Target, a helix-turn-helix protein from Bacillota: MSVDYAAIGQRIKGRRREQKRTQEWLAEQLQVSVGYISQIERGVTKVNLDTLSEIGASLGCDLGELVTGVAASSPLYLDREVAQTLQKMNARQKSMLMEMADLILNY

Starting design, an 87-residue minibinder: MYELLVNGRRWYFRDPYEFYYARQAAFVAARAERARSRRLRRRLQRQARRYIALAQYYAEQARGLYPPELLDLHDDFYFNLELALEQ

Modelled complex:
């Protein structure tokens, strides 16, 4: 099982841009090259937990916000449980579930 | 390949029309930062945004010339310019 570093990188990029910070600013906060920040945001570098914690502190979000749901092994049994639940739902129930999910994603 | 230096960071472009307008946008944005009056700064900011729009038009036409790892870096050039124009 592997961590979805592309998802982590996109969350970092999104939070950084929401706060109107450049990659150069974040690189300065962490005392790393701007190229390293770019590699993290694209998911080509496997960012470690200490670096993620520093990124979160700089961006005002905690580590959990950056990594929630990115570990395939972490949601394996949850994914199966979700799939089983979805198989029990009819089309109308699935539509209602997706409307709720959209509200949660836009919260 | 075309190279532009902005605030110590090098940016690379694959399309000559995009490069021309991106360079003009960066130049005008730098002038806007140094503007002594709010009226001049706003005029320069509008001019820079027009150049950004032209650069992005040509960037979209040339999108196939950029490998995937450069697309995010390329997009961040315009993000940085827009931030500079918000001052």
């Amino acid at each position: 099982m592997s961590v979805d570093y592309a998802a982590i990188g996109q969350r970092i990029k999104g939070r950084r841009r929401e706060q109107k910070r450049t990659q150069e600013w974040l690189a300065e906060q962490l005392q790393v090259s701007v190229g390293y920040i770019s590699q993290i945001e694209r998911g080509v570098t496997k960012v470690n937990l200490d670096t993620l914690s520093e990124i979160g502190a700089s961006l005002g979000c905690d580590l959990g916000e950056l990594v929630t749901g990115v570990a395939a092994s972490s949601p394996l049994y949850l994914d199966r449980e979700v799939a089983q639940t979805l198989q029990k739902m009819n089309a109308r129930q699935k539509s209602m579930l997706m409307e709720m999910a959209d509200l949660i994603l836009n919260y | 390949m075309y190279e532009l230096l902005v605030n110590g960071r090098r940016w690379y472009f694959r399309d000559p029309y995009e490069f021309y307008y991106a360079r003009q946008a960066a130049f005008v944005a730098a002038r806007a930062e140094r503007a002594r009056s709010r009226r001049l700064r706003r005029r320069l900011q509008r001019q820079a945004r027009r150049y950004i729009a032209l650069a992005q038009y040509y960037a979209e036409q040339a999108r196939g010339l950029y490998p995937p790892e450069l697309l995010d870096l390329h997009d961040d050039f315009y993000f940085n310019l827009e931030l500079a124009l918000e001052q």

The site on the target is largely basic. Its helices supply K13, R16, R17, Q23, E24, V34, S38, E41 and R42, and a loop supplies K20, R21 and T22. The binder meets it with helix 3 and with R9 on strand 2. All structures and binding outcomes described here come from computation, not from experimental measurement. Each trial alters the best design so far, called the reference, and is compared with it.

Trial 1 makes N80H and L83F in helix 3. N80 rests against target T22 and hydrogen-bonds to target E24, while L83 lies against target K20. The pair is predicted to be strongly deleterious, and the variant cannot be placed reliably on the target. The rings may be too bulky beside the target loop, although neither is tested alone.

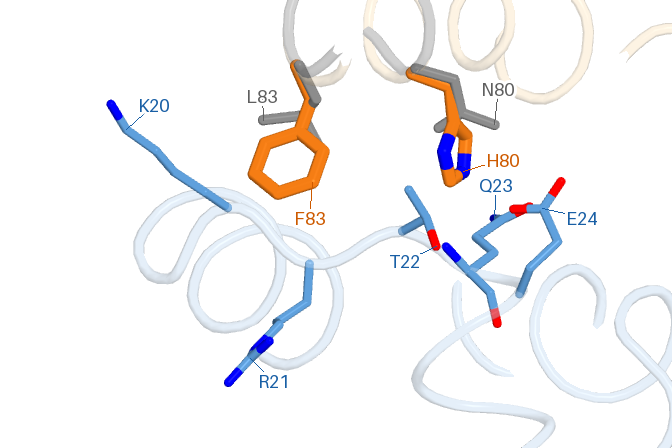
N80H and L83F, overlaid on the reference pose near target K20, R21, T22, Q23 and E24, with old side chains gray, new ones orange and target residues blue. Dashes in these pictures mark polar contacts in a single prediction; only those that persist from model to model count as bonds in the text.

Trial 2 combines L70I and F79L in helix 3. L70 has no lasting contact, whereas F79 leans on target R17. A strongly deleterious effect is predicted, with no dependable binding mode. Leucine may be a poor substitute for a flat ring against arginine, or the branched isoleucine may weaken the helix.

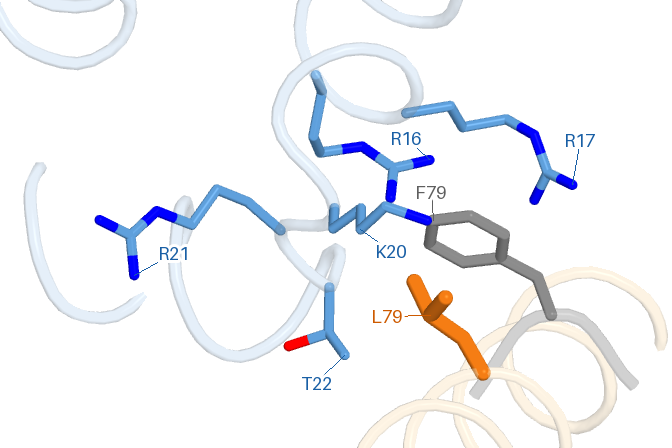
F79L beside target R16, R17, K20, R21 and T22.

Trial 3 makes W11Y in strand 2, where the tryptophan grazes target E24, and Q56E in helix 2, which has no regular target partner. The combination is predicted to be highly deleterious, and the binder's placement becomes uncertain. Such sparse contacts do not explain the loss.

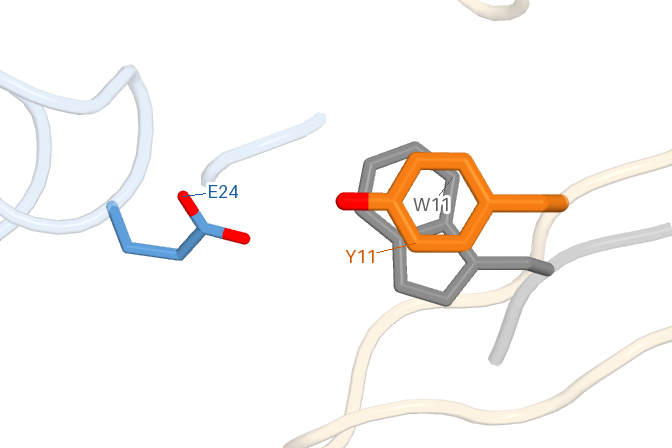
W11Y beside target E24.

Trial 4 introduces E69D and E86Y at opposite ends of helix 3. E69 lies against target R42, and E86 forms a salt bridge with target K20. These changes are predicted to be deleterious. No well-defined complex emerges, perhaps because tyrosine cannot keep the charge pair and aspartate has less reach.

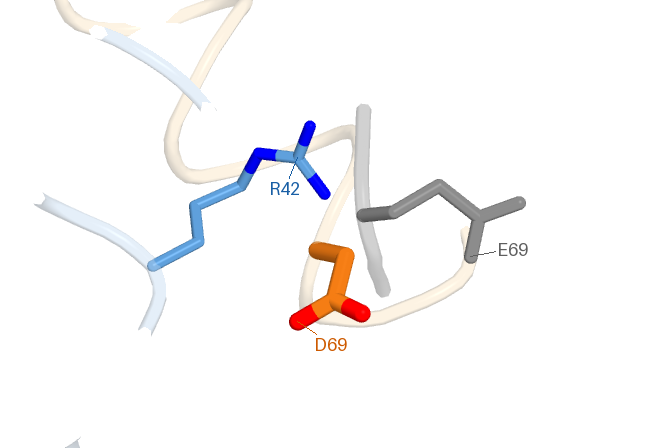
E69D beside target R42.

Trial 5 pairs D76Q with L83E. D76, midway along helix 3, forms salt bridges with target R16 and R17 and touches target Q23, while L83 contacts target K20. The predicted effect is strongly deleterious, leaving the binding mode unresolved. Removing the charge between two arginines is a plausible cause, though loss of the nonpolar leucine may contribute.

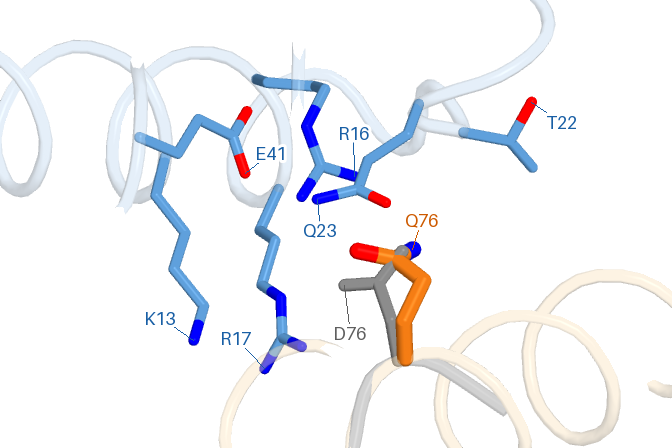
D76Q, overlaid on the reference pose near target R16, R17, Q23 and E41.

Trial 6 makes the single change E69L, replacing the glutamate that lies against target R42. It is predicted to be beneficial and becomes the reference. L69 has no persistent contact in this model. Elsewhere, binder F79 gains contact with target K20, and binder N80 loses its hydrogen bond to target E24. These shifts do not clearly explain the gain, but position 69 appears not to need an acid despite the nearby arginine.

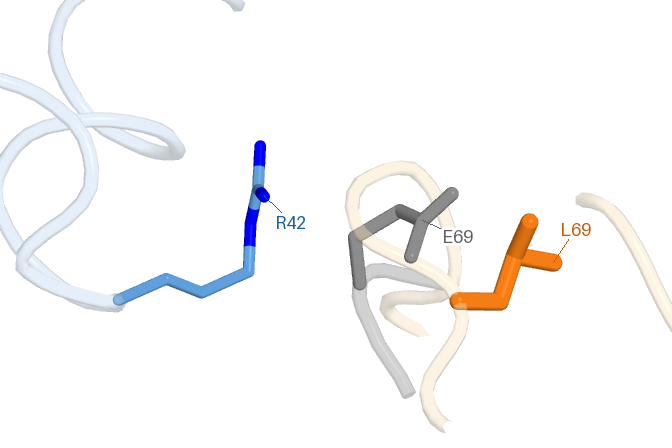
E69L beside target R42.

Trial 7 combines P16A, at a helix 1 position without regular target contact, with D76E. D76 bridges target R16 and R17 and touches target Q23, but also sits near the like charge of target E41. The result is predicted to be neutral, so neither change is kept. E76 has the same neighbors, and binder N80 regains its hydrogen bond to target E24. Keeping the negative charge probably preserves the arginine pairing.

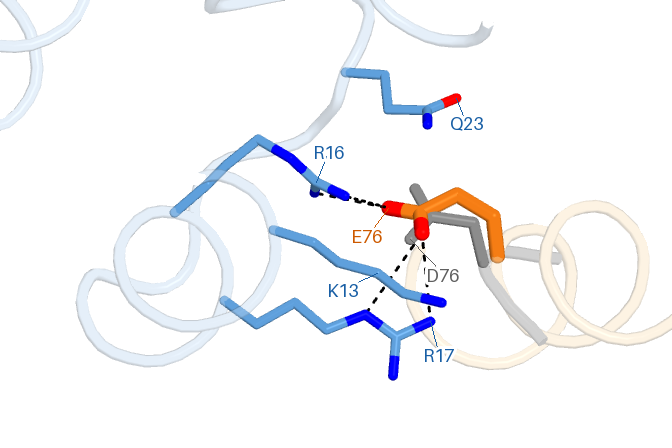
D76E beside target K13, R16, R17 and Q23.

Trial 8 makes F79P and L83Y. In the reference, F79 lies across target R17, K20 and R21, and L83 also meets K20. Together the changes are predicted to be strongly deleterious, with no reliable placement. Proline removes the aromatic surface and probably distorts helix 3, while the effect of the tyrosine cannot be separated.

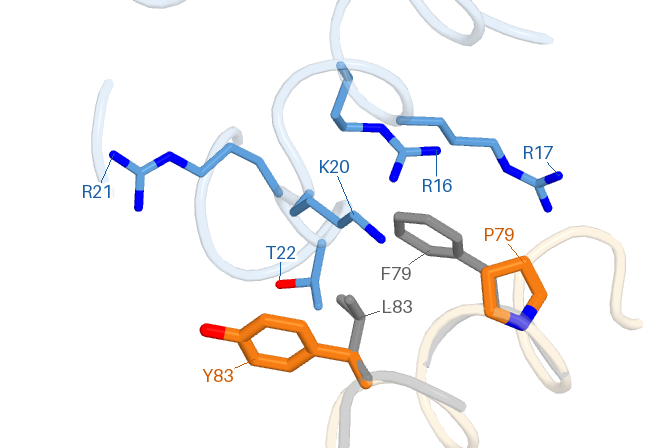
F79P and L83Y, overlaid on the reference pose near target R16, R17, K20, R21 and T22.

Trial 9 tests D75E alone, at a helix 3 residue linked to target R17 by a backbone hydrogen bond. The change is predicted to be deleterious. E75 forms a salt bridge with target K13 instead, and binder N80 recovers its bond to target E24. The longer side chain seems to trade away a more useful interaction with R17.

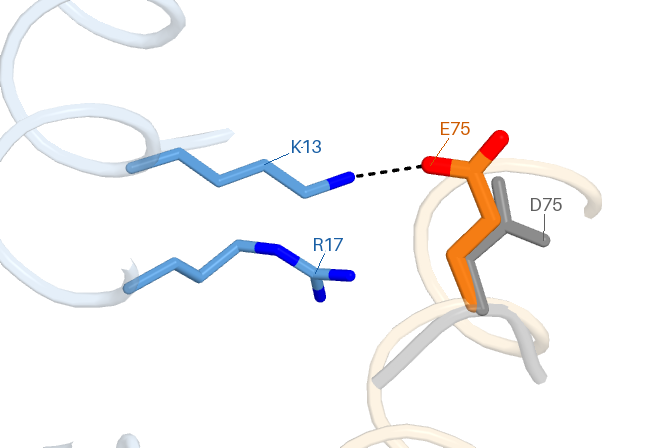
D75E beside target K13 and R17.

Trial 10 introduces L73Q and D75P in helix 3. L73 only brushes target S38 and R42, and D75 has its backbone bond to target R17. A large deleterious effect is predicted, and the complex is poorly defined. Proline may disrupt the helix, and glutamine may compromise nonpolar packing around position 73.

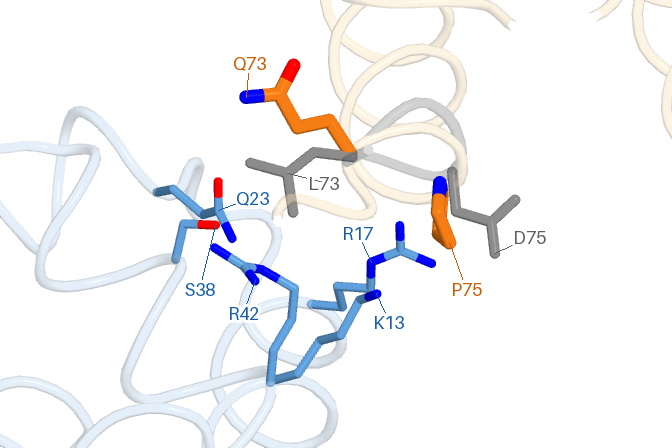
D75P and L73Q, overlaid on the reference pose near target K13, R17, Q23, S38 and R42.

Trial 11 makes L73F and F79Y, altering the light contact with target S38 and R42 and the ring against target R17, K20 and R21. This pair is predicted to be highly deleterious, and no trustworthy binding mode results. Both side chains grow, so crowding at either position is possible.

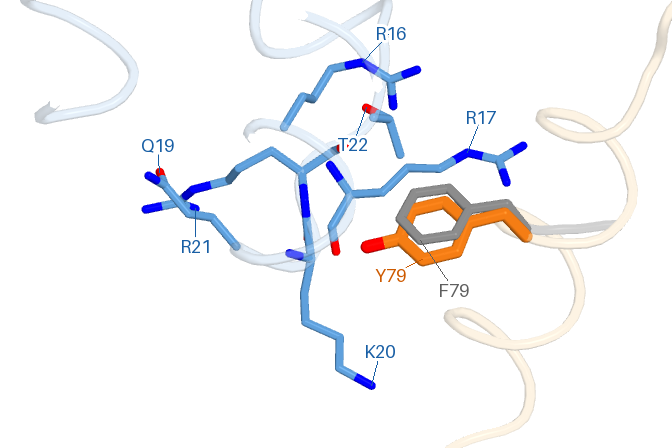
F79Y, overlaid on the reference pose near target R16, R17, Q19, K20, R21 and T22.

Trial 12 joins L65N in helix 2 to D76E. L65 has no stable target partner, while D76 engages target R16, R17 and Q23. The combination is predicted to be beneficial, and both changes enter the reference. N65 makes no lasting contact, and E76 keeps the aspartate's partners, still near target E41. Binder N80 regains its bond to target E24, and binder F79 releases target K20. The contrast with trial 7 suggests that either L65N helps or P16A offsets a gain from D76E.

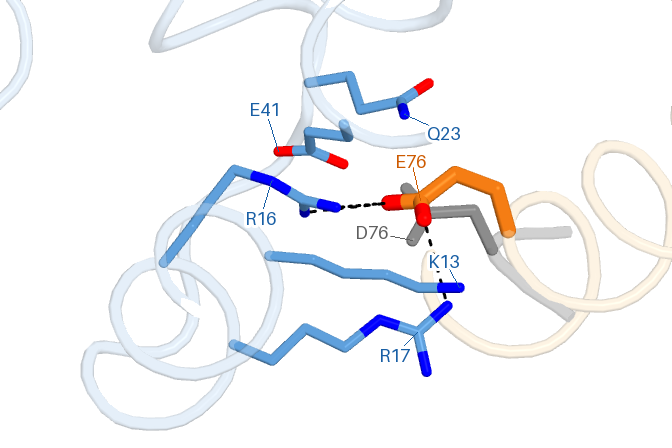
D76E beside target K13, R16, R17, Q23 and E41.

Trial 13 applies E76D alone, shortening the acid that bridges target R16 and R17 and touches target Q23. The reversal is predicted to be strongly deleterious. D76 retains those contacts and is no longer close to target E41, but binder R9 stops packing against target E24, and binder D75 loses a salt bridge to target K13. Glutamate is therefore favored in this background, possibly because its reach lets the surrounding interface settle better.

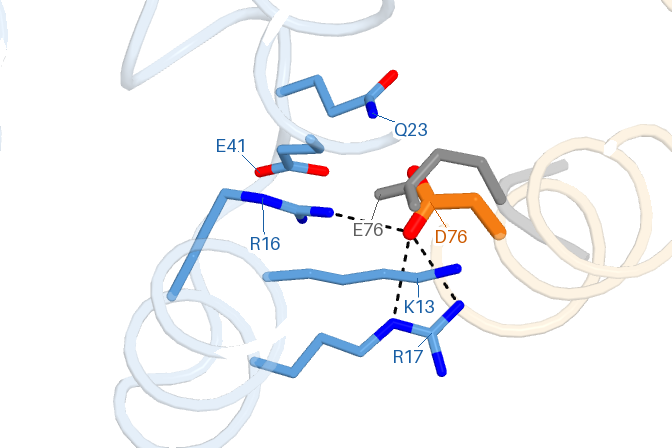
E76D beside target K13, R16, R17, Q23 and E41.

Trial 14 makes E76D at the same arginine contacts together with S37D, in a binder loop that does not regularly meet the target. The predicted outcome is strongly deleterious. D37 finds no partner, while D76 keeps both salt bridges and adds a hydrogen bond to target Q23. Binder D72 gains bonds to target Q10 and K13, and binder F79 reaches target K20, yet binder R9 again loses its packing against target E24. The added contacts apparently fail to compensate for the shorter acid.

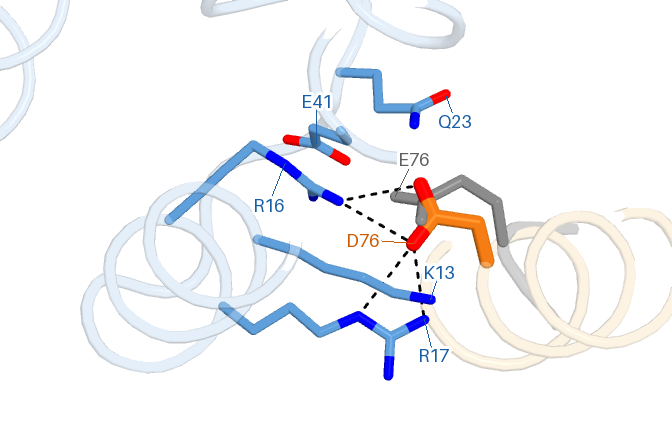
E76D among target K13, R16, R17, Q23 and E41.

Trial 15 makes E18Q in helix 1 and G64A in helix 2, where neither original residue consistently touches the target. The pair is predicted to be beneficial and is carried into the reference. The contacts are unchanged and offer no explanation. Alanine may stabilize the helix better than glycine, but neither change is isolated.

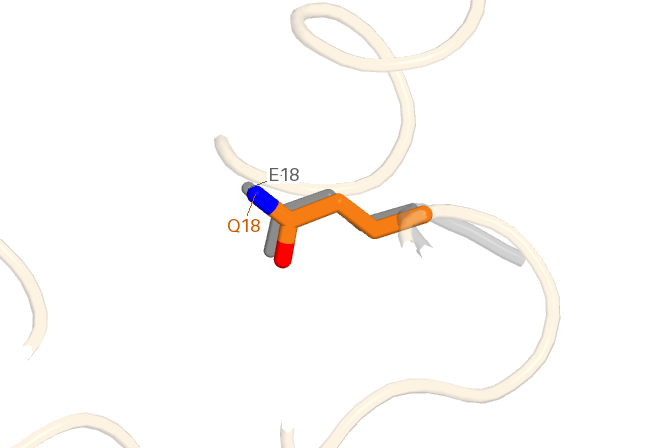
E18Q, with no target residue close enough to be drawn.

Trial 16 combines R9Y and D75W. R9 hydrogen-bonds to target Q23, lies against target E24 and V34, and forms a salt bridge with E24. D75 pairs with target K13 and R17 and has a backbone bond to the latter. The changes are predicted to be strongly deleterious, leaving no credible placement. The likely reason is that bulky aromatics cannot replace the complementary charges.

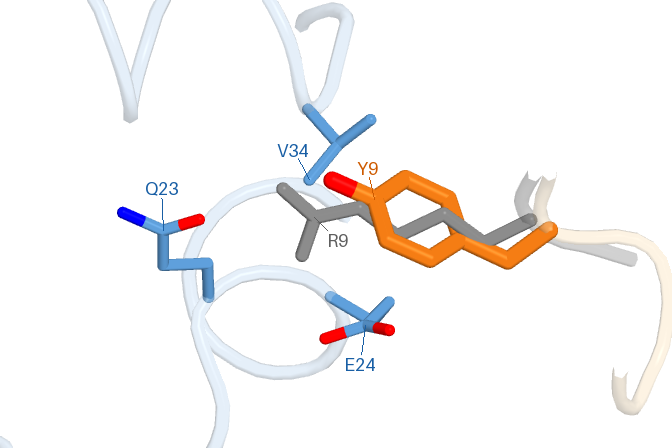
R9Y, overlaid on the reference pose near target Q23, E24 and V34.

The best design is that of trial 15, which carries E18Q, G64A, L65N, E69L and D76E. It is predicted to be far better than the starting design, and its interface is modelled with confidence.

Final design: MYELLVNGRRWYFRDPYQFYYARQAAFVAARAERARSRRLRRRLQRQARRYIALAQYYAEQARANYPPLLLDLHDEFYFNLELALEQ

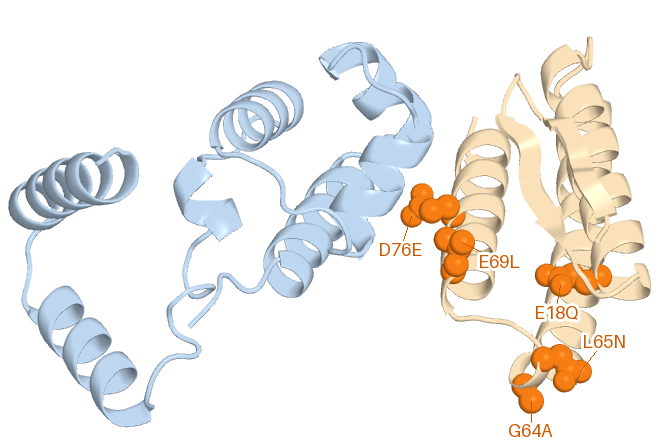
The final complex, with the target pale blue, the binder pale orange and side chains that differ from the start as orange spheres.

For this target, the predictions favor a binder helix that presents acids of suitable length to the basic patch. Glutamate at 76 pairs with target R16 and R17, aspartate at 75 with target K13 and R17, and glutamate at 86 with target K20. Around these, binder F79 and L83 provide nonpolar surface against target R17 and K20, while binder L69 and D72 rest against target R42 in the final model. The target's acidic E24 is met by an arginine at binder position 9, which also reaches target Q23 and V34, and by a small hydrogen-bonding amide at 80. Positions away from the interface can also improve predicted binding.

The predictions disfavor lengthening the acid at 75 or, with N65 present, shortening the one at 76. Paired changes, which assign cause less firmly, also argue against proline in helix 3, removal of the salt-bridging charges, replacement of F79 and larger rings at 73, 80 or 83.